A nanobody against the ferric uptake regulation protein

The surface that this nanobody covers on the ferric uptake regulation protein of Actinomycetota is built from helices and adjoining loops. It offers a cluster of arginines, an acidic edge, and a patch of small, mostly nonpolar residues.

The target sequence is: MAETWQQELRAKGYRVTPQRQLVLEAVTNLEHATPEEICTEVQRTAQGVNISTIYRTLELLEELGLVKHAHLGHGPPNYHLAIEAEHIHLVCRGCGRAEDADPAAAAGLADALRERSGFETDVHHLTVYGRCKACQGA

The starting nanobody sequence is: EVKLVESGGGLVQPGGSLRLSCAASGSIRRFEDMGWYRQTPGKQRDLVADIDKDGYTFYGDSVKGRFTISRDNTKNTVYLQMNSLKPEDTAVYYCYGELTPRLDYWGQGTQVTVSS

Backbone model:
């Protein structure tokens, strides 16, 4: 996993840097994180790294397709590994828990939006709000 | 027409010291990060040391405690003090300056050889 991203950076002519490694490790460990959360995690190892470095690094990593951002509620966007973007996020309005679903579950929705609106749905950036099994009055 | 120009490389005995310097020539704004990578034949470039514009530093594990990086932001110049040199430090040392995350400038490299 870590070797793959290093190979991708080098293949595109970019340096493998401690800052980029630390940010990717933070995103990996936190799974879904705001830039402020990523900064706090990075600072455990490199406390002199500031938030502007985090933003610049995330911008690069997203441009390279290594991370993606999503809105998981109100507030700043959350970043995650691009591999995780292969899942739909299900957010329970009852308890606030999030879980992942296979993007294939949205194929019918994507087809309908294409047919009705000509819209190309990015199923890897879907957040669906509802109620989980526990919060449905069983 | 911006060039990074390295100096200070050469042949040195084990346990000796060298000081590398690298200066930007031409008109360019201050780099975010500057520093050094090194490369032996057949291997990828490895980080030696990095310093950001605020002075925060990173070092490769094999050089911590022996090498010291510093910079002069007014001249876009970076220095590497290399002490307690070992044969495994033999490599071509490349200076870099990061203007944006997507744009680095590189020097041509300077040979450092540590041999008895």
């Amino acid at each position: 996993m870590a070797e793959t991203w290093q190979q991708e950076l080098r293949a595109k002519g970019y340096r493998v840097t401690p800052q980029r490694q630390l940010v990717l490790e933070a995103v990996t460990n936190l799974e879904h994180a705001t830039p402020e959360e990523i900064c706090t995690e990075v600072q455990r190892t490199a406390q002199g790294v500031n938030i502007s470095t985090i933003y610049r690094t995330l911008e690069l990593l997203e441009e390279l397709g290594l991370v993606k951002h999503a809105h998981l509620g109100h507030g700043p966007p959350n970043y995650h590994l691009a591999i995780e973007a292969e899942h739909i996020h299900l957010v329970c309005r009852g308890c606030g828990r999030a879980e992942d679903a296979d993007p294939a579950a949205a194929a019918g929705l994507a087809d309908a939006l294409r047919e009705r609106s000509g819209f190309e749905t990015d199923v890897h950036h879907l957040t669906v709000y509802g109620r989980c099994k526990a919060c449905q009055g069983a | 027409e911006v060039k990074l120009v390295e100096s200070g490389g050469g042949l040195v005995q084990p346990g000796g010291s060298l000081r590398l310097s690298c200066a930007a020539s031409g008109s360019i704004r201050r780099f975010e990060d500057m520093g050094w990578y090194r490369q032996t034949p057949g291997k990828q470039r490895d980080l030696v040391a990095d310093i950001d514009k605020d002075g925060y530093t990173f070092y490769g594990d094999s050089v911590k405690g022996r090498f010291t990086i510093s910079r002069d932001n007014t001249k876009n110049t970076v220095y590497l003090q290399m002490n307690s040199l070992k044969p495994e430090d033999t490599a071509v040392y490349y200076c870099y300056g990061e203007l944006t995350p997507r744009l680095d400038y590189w020097g041509q490299g300077t040979q450092v050889t540590v041999s008895s």

Numbering is sequential along each chain and follows no antibody scheme. All structures and binding outcomes here are computed, and none is measured.

At the start, the binder's Glu32, Glu98 and Asp104 form salt bridges within the target's cluster of Arg15, Arg20 and Arg56, while its Asp33 and Asp50 hydrogen bond to target Gln19. In CDR2, Tyr56 and Phe58 cover the patch around target Ala46 and Val49. Each step makes replacements in the best design so far and is judged against it.

The first step changes Tyr56 to Gly and Asp104 to Glu, and the variant ranks far lower. It has no reliable modelled pose, so any explanation is an inference. Glycine removes the ring that covers target Ala46, Gly48 and Val49, while glutamate keeps the charge facing target Arg15 but may misplace it.

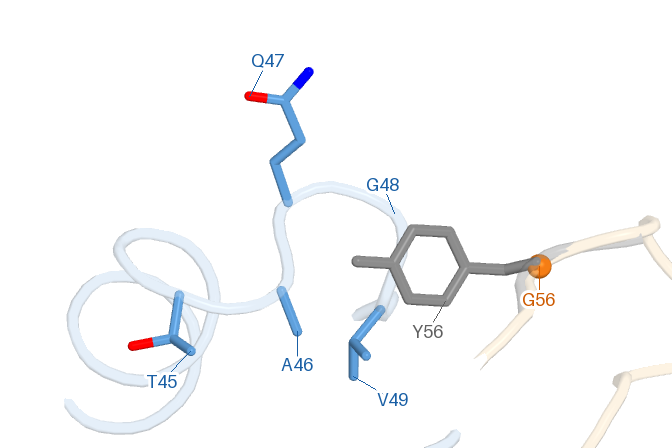
Tyr56 to Gly, laid onto the earlier pose beside target Ala46, Gly48 and Val49, with the old side chain gray, the new one orange and target residues blue. The close-ups each come from a single predicted structure, whose polar contacts are dashed; a bond that most other predictions lack is treated as absent in the text.

Replacing Asp50 with Asn and Glu98 with Asp is predicted to destabilize the complex greatly. The binder cannot be placed with confidence. One replacement removes a charge beside target Gln19, and the other shortens an acid that may need its length to reach target Arg15 and Arg20.

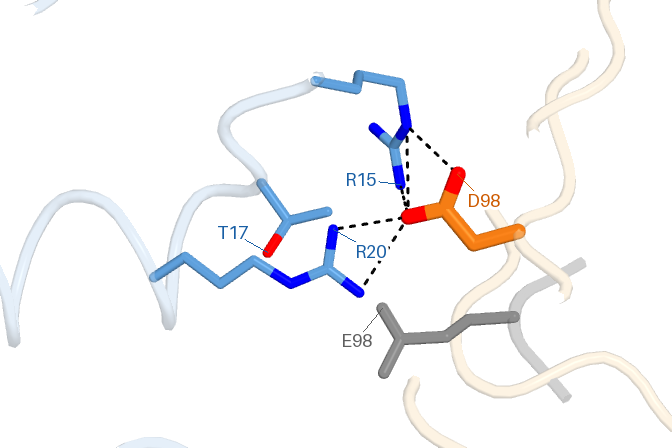
Glu98 to Asp, with target Arg15, Thr17 and Arg20.

Tyr96 to Thr, at the base of CDR3, comes out ahead in the prediction. Both side chains lie against target Arg15, but with threonine present, the binder's Asp33 and Asp50 gain salt bridges to that arginine. The smaller residue plausibly gives it room to reach these acids. Thr96 is carried forward.

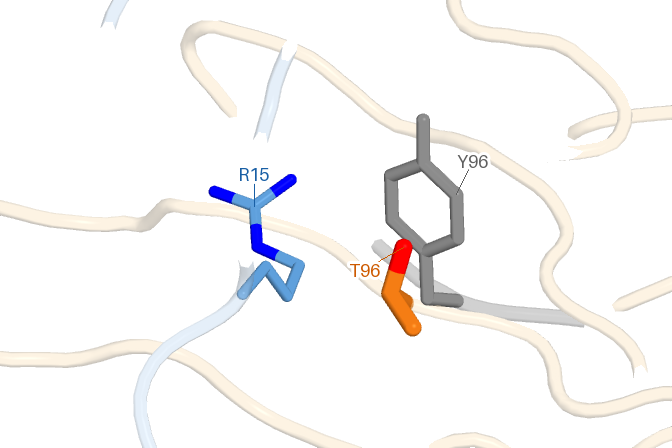
Tyr96 to Thr, beside target Arg15.

With Asp52 to Gly and Asp104 to Asn, the design underperforms badly in silico. No dependable pose emerges. Asp52 only grazes target Gly48, whereas Asp104 now pairs with target Arg15 and Arg20, so neutralizing the latter is the likelier cost, although glycine may also loosen CDR2.

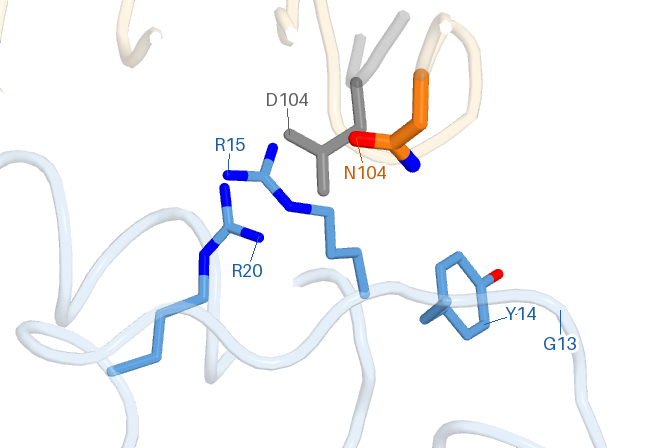
Asp104 to Asn, with target Tyr14, Arg15 and Arg20.

The next step takes Asp54 to Thr and Tyr56 to Gln, and the modelled interface deteriorates sharply. Threonine loses the hydrogen bond to target Asn50. Glutamine bonds to the backbone of target Gly48 but gives up contact with neighbouring Val49, suggesting that a flexible amide covers this patch less well than a ring.

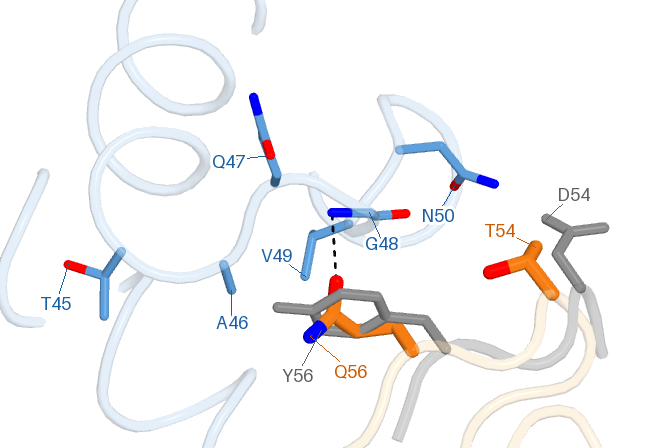
Tyr56 to Gln and Asp54 to Thr, along target Thr45 through Asn50.

Asp33 to Asn together with Thr96 to Trp ranks far lower, and the binding geometry becomes uncertain. The amide cannot preserve the salt bridge to target Arg15, and the bulky indole probably crowds the same arginine.

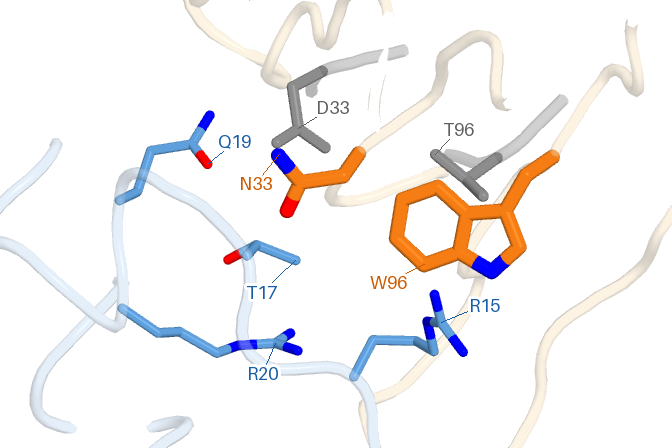
Asp33 to Asn and Thr96 to Trp, near target Arg15, Gln19 and Arg20.

Changing Glu32 to Asp and Asp52 to Glu is predicted to stabilize the complex. The shorter acid at 32 keeps its salt bridge to target Arg56. The longer one at 52 now reaches that arginine too, and hydrogen bonds to target Gln19 and Thr53, while a repulsive approach between binder Lys53 and target Arg56 disappears. Added reach is a plausible explanation, though neither replacement is tested alone. Both are kept.

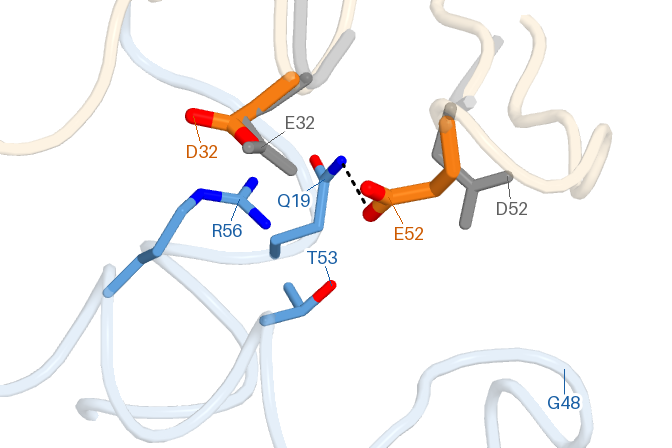
Asp52 to Glu and Glu32 to Asp, with target Gln19, Thr53 and Arg56.

Thr57 to Ala, combined with the reversal of Thr96 to Tyr, comes out behind in the prediction. Binder position 57 makes no lasting contact in either form. Tyrosine hydrogen bonds to target Arg15, but binder Asp33 loses its bridge to that arginine, and binder Glu52 its bridge to target Arg56. This fits the idea that a small residue at 96 helps the surrounding acids.

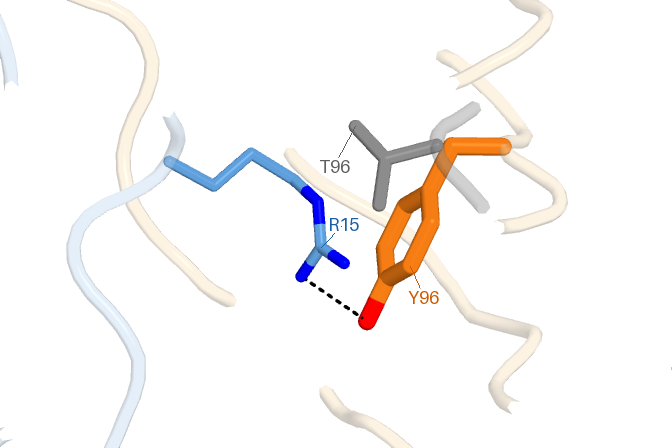
Thr96 to Tyr, beside target Arg15.

After Asp50 to Glu and Pro101 to Ile, the modelled interface deteriorates markedly. Glu50 still pairs with target Arg15 but loses the hydrogen bond to target Gln19, and the binder's Asp33 and Glu52 lose salt bridges. Position 101 stays marginal to the interface. Extra length at 50 may disturb a network that aspartate already fits.

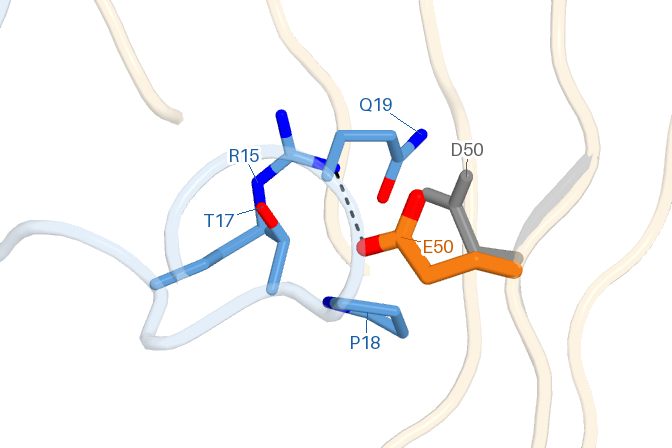
Asp50 to Glu, with target Arg15, Thr17 and Gln19.

A step with Asp54 to Asn and Asp104 to Ile strongly underperforms in silico. Isoleucine still rests against target Tyr14 and Arg15, but forfeits the backbone hydrogen bond and the salt bridges to target Arg15 and Arg20. Asn54 trades target Asn50 for the backbone of target Gly48. Nonpolar contact appears a poor substitute for charge pairing here.

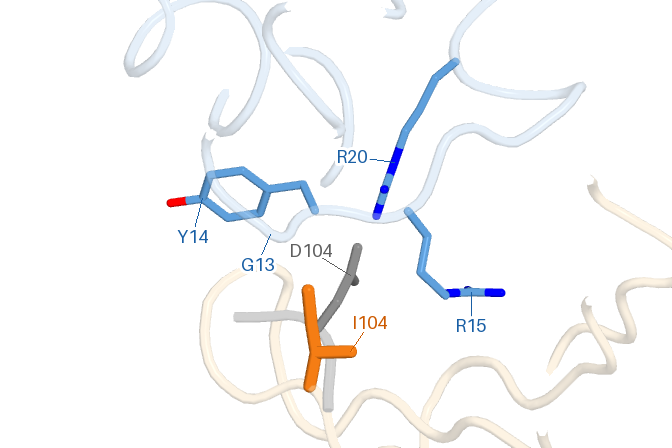
Asp104 to Ile, with target Tyr14, Arg15 and Arg20.

Glu52 to Asp with Tyr56 to Gly falls far behind in the prediction. The model finds no convincing arrangement, presumably because the pair shortens the reach toward target Gln19 and Arg56 while uncovering the nonpolar patch.

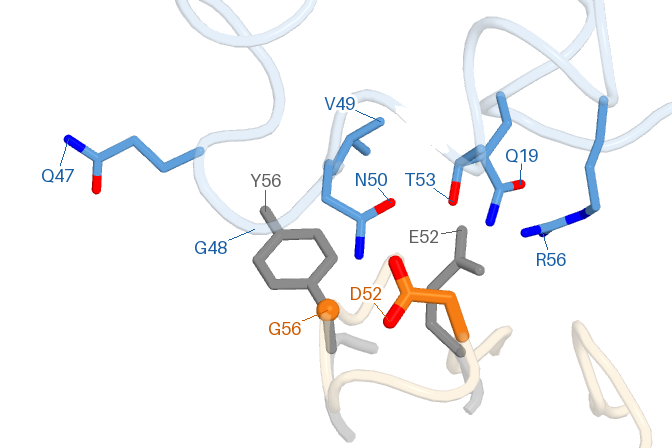
Glu52 to Asp and Tyr56 to Gly, near target Gln19, Val49 and Arg56.

With Arg30 to Ser and Leu99 to Tyr, the design ranks higher. Neither position touches the target steadily, before or after. Elsewhere, binder Arg102 gains contact with target Leu60, and binder Glu98 loses its bridge to target Arg15. The contacts do not explain the gain, although shedding a positive charge may suit an arginine-rich partner. Both replacements join the best design so far.

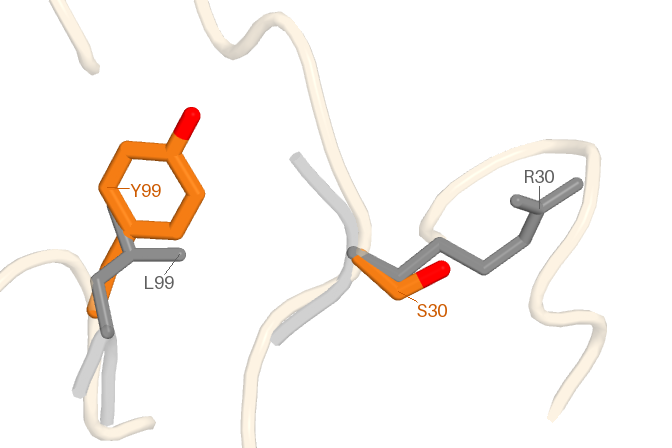
Arg30 to Ser and Leu99 to Tyr, with no target residue close enough to draw.

Gly97 to Trp and Glu98 to Trp are together predicted to destabilize the complex severely. The pose is left unresolved. The acid now pairing with target Arg20 and Arg56 is gone, and adjacent indoles are probably hard to accommodate.

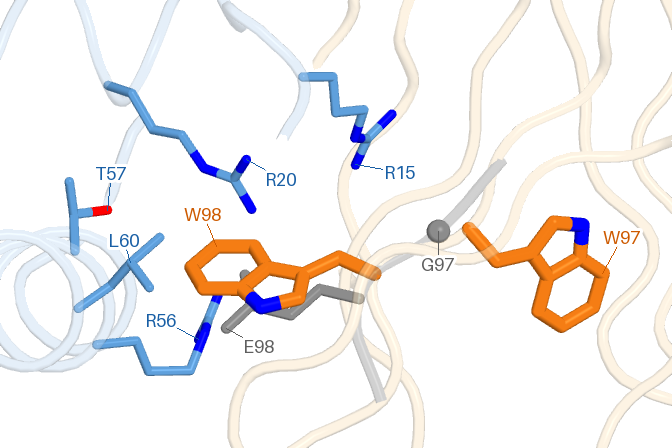
Glu98 to Trp and Gly97 to Trp, among target Arg15, Arg20 and Arg56.

Asp33 to Gln with Leu103 to Trp leaves the ranking essentially unchanged. Glutamine exchanges salt bridges to target Arg15 and Arg56 for a hydrogen bond to the former. Where leucine only brushes target Tyr14, tryptophan spreads over the target's Tyr14, Arg56, Glu59 and Leu60 and hydrogen bonds to its Glu63. The added packing may offset the lost charge pairing. Neither replacement is kept.

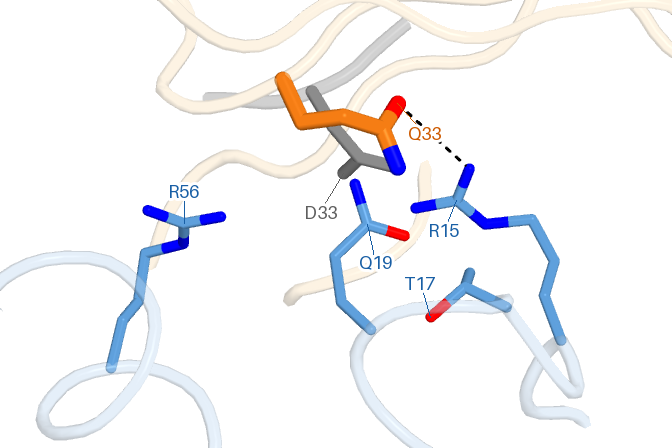
Asp33 to Gln, with target Arg15, Gln19 and Arg56.

Glu98 to Tyr, made alone, underperforms in silico. The ring meets target Leu60, but the salt bridges to target Arg20 and Arg56 vanish, as does the bridge from binder Asp33 to the latter. A carboxylate seems worth more between these arginines than an aromatic surface.

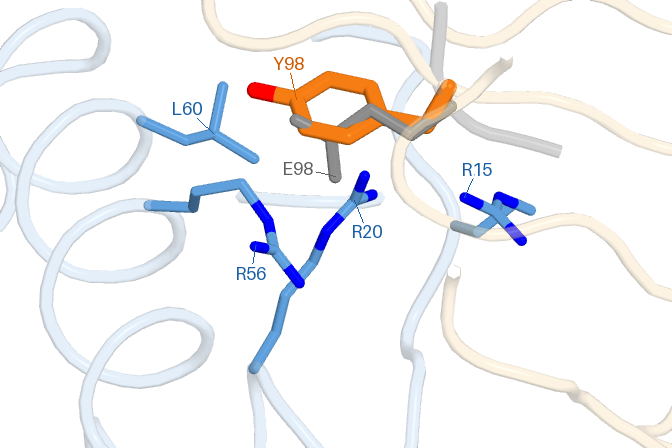
Glu98 to Tyr, with target Arg20, Arg56 and Leu60.

Taking Tyr56 to Asp and Arg102 to Ile gives a design that ranks far lower. Aspartate retains only Gly48 of the target patch. Isoleucine keeps contact with the target helix but cannot pair with its Glu59 and Glu63. Each replacement appears mismatched, with a charge facing nonpolar surface and a hydrocarbon facing acids.

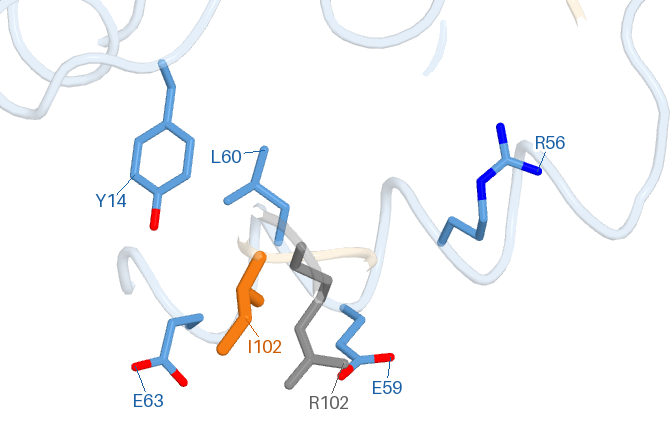
Arg102 to Ile, with target Glu59, Leu60 and Glu63.

Asp33 to Leu combined with Thr96 to Tyr comes out far behind in the prediction, and no trustworthy pose results. Both probably disturb the setting of target Arg15, one by removing an acid that also serves target Arg56, the other by restoring bulk.

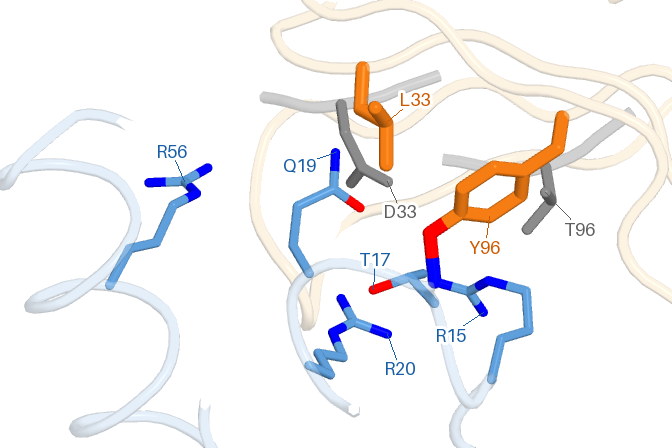
Asp33 to Leu and Thr96 to Tyr, near target Arg15, Gln19 and Arg56.

The best design overall carries Arg30 to Ser, Glu32 to Asp, Asp52 to Glu, Tyr96 to Thr and Leu99 to Tyr. It ranks far higher than the start, and its interface is predicted with confidence.

Its sequence is: EVKLVESGGGLVQPGGSLRLSCAASGSIRSFDDMGWYRQTPGKQRDLVADIEKDGYTFYGDSVKGRFTISRDNTKNTVYLQMNSLKPEDTAVYYCTGEYTPRLDYWGQGTQVTVSS

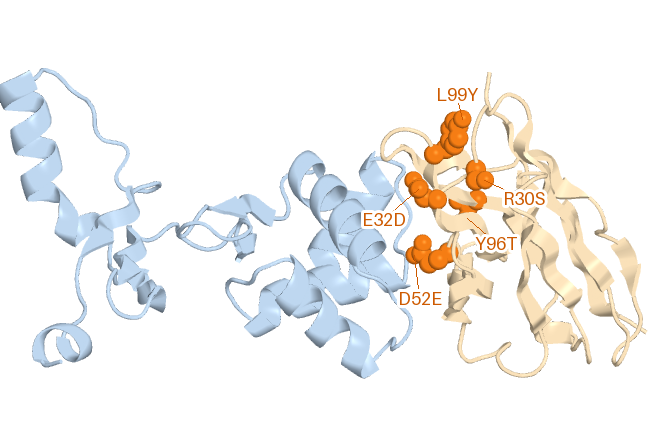
The whole final complex, with the target pale blue, the binder pale orange and side chains that differ from the start as orange spheres.

For this target, the predictions favor a binder that surrounds the arginine cluster with acids of suitable length: aspartate at 33, 50 and 104, and glutamate at 52 and 98. They also favor a small residue, threonine, at 96 beside target Arg15. Single replacements support the choices at 96 and 98, while the others rest on paired changes.

Around this core, the favored binder lays Tyr56 and Phe58 over the nonpolar patch, offers Asp54 to target Asn50, and sets Arg102 against the acidic edge. Its framework residues Tyr37, Gln44, Leu47 and Trp106 add contacts whose importance is untested. The predictions argue against neutralizing the central acids without compensating contacts, lengthening Asp50, adding bulk around position 96, or removing the aromatic ring at binder position 56.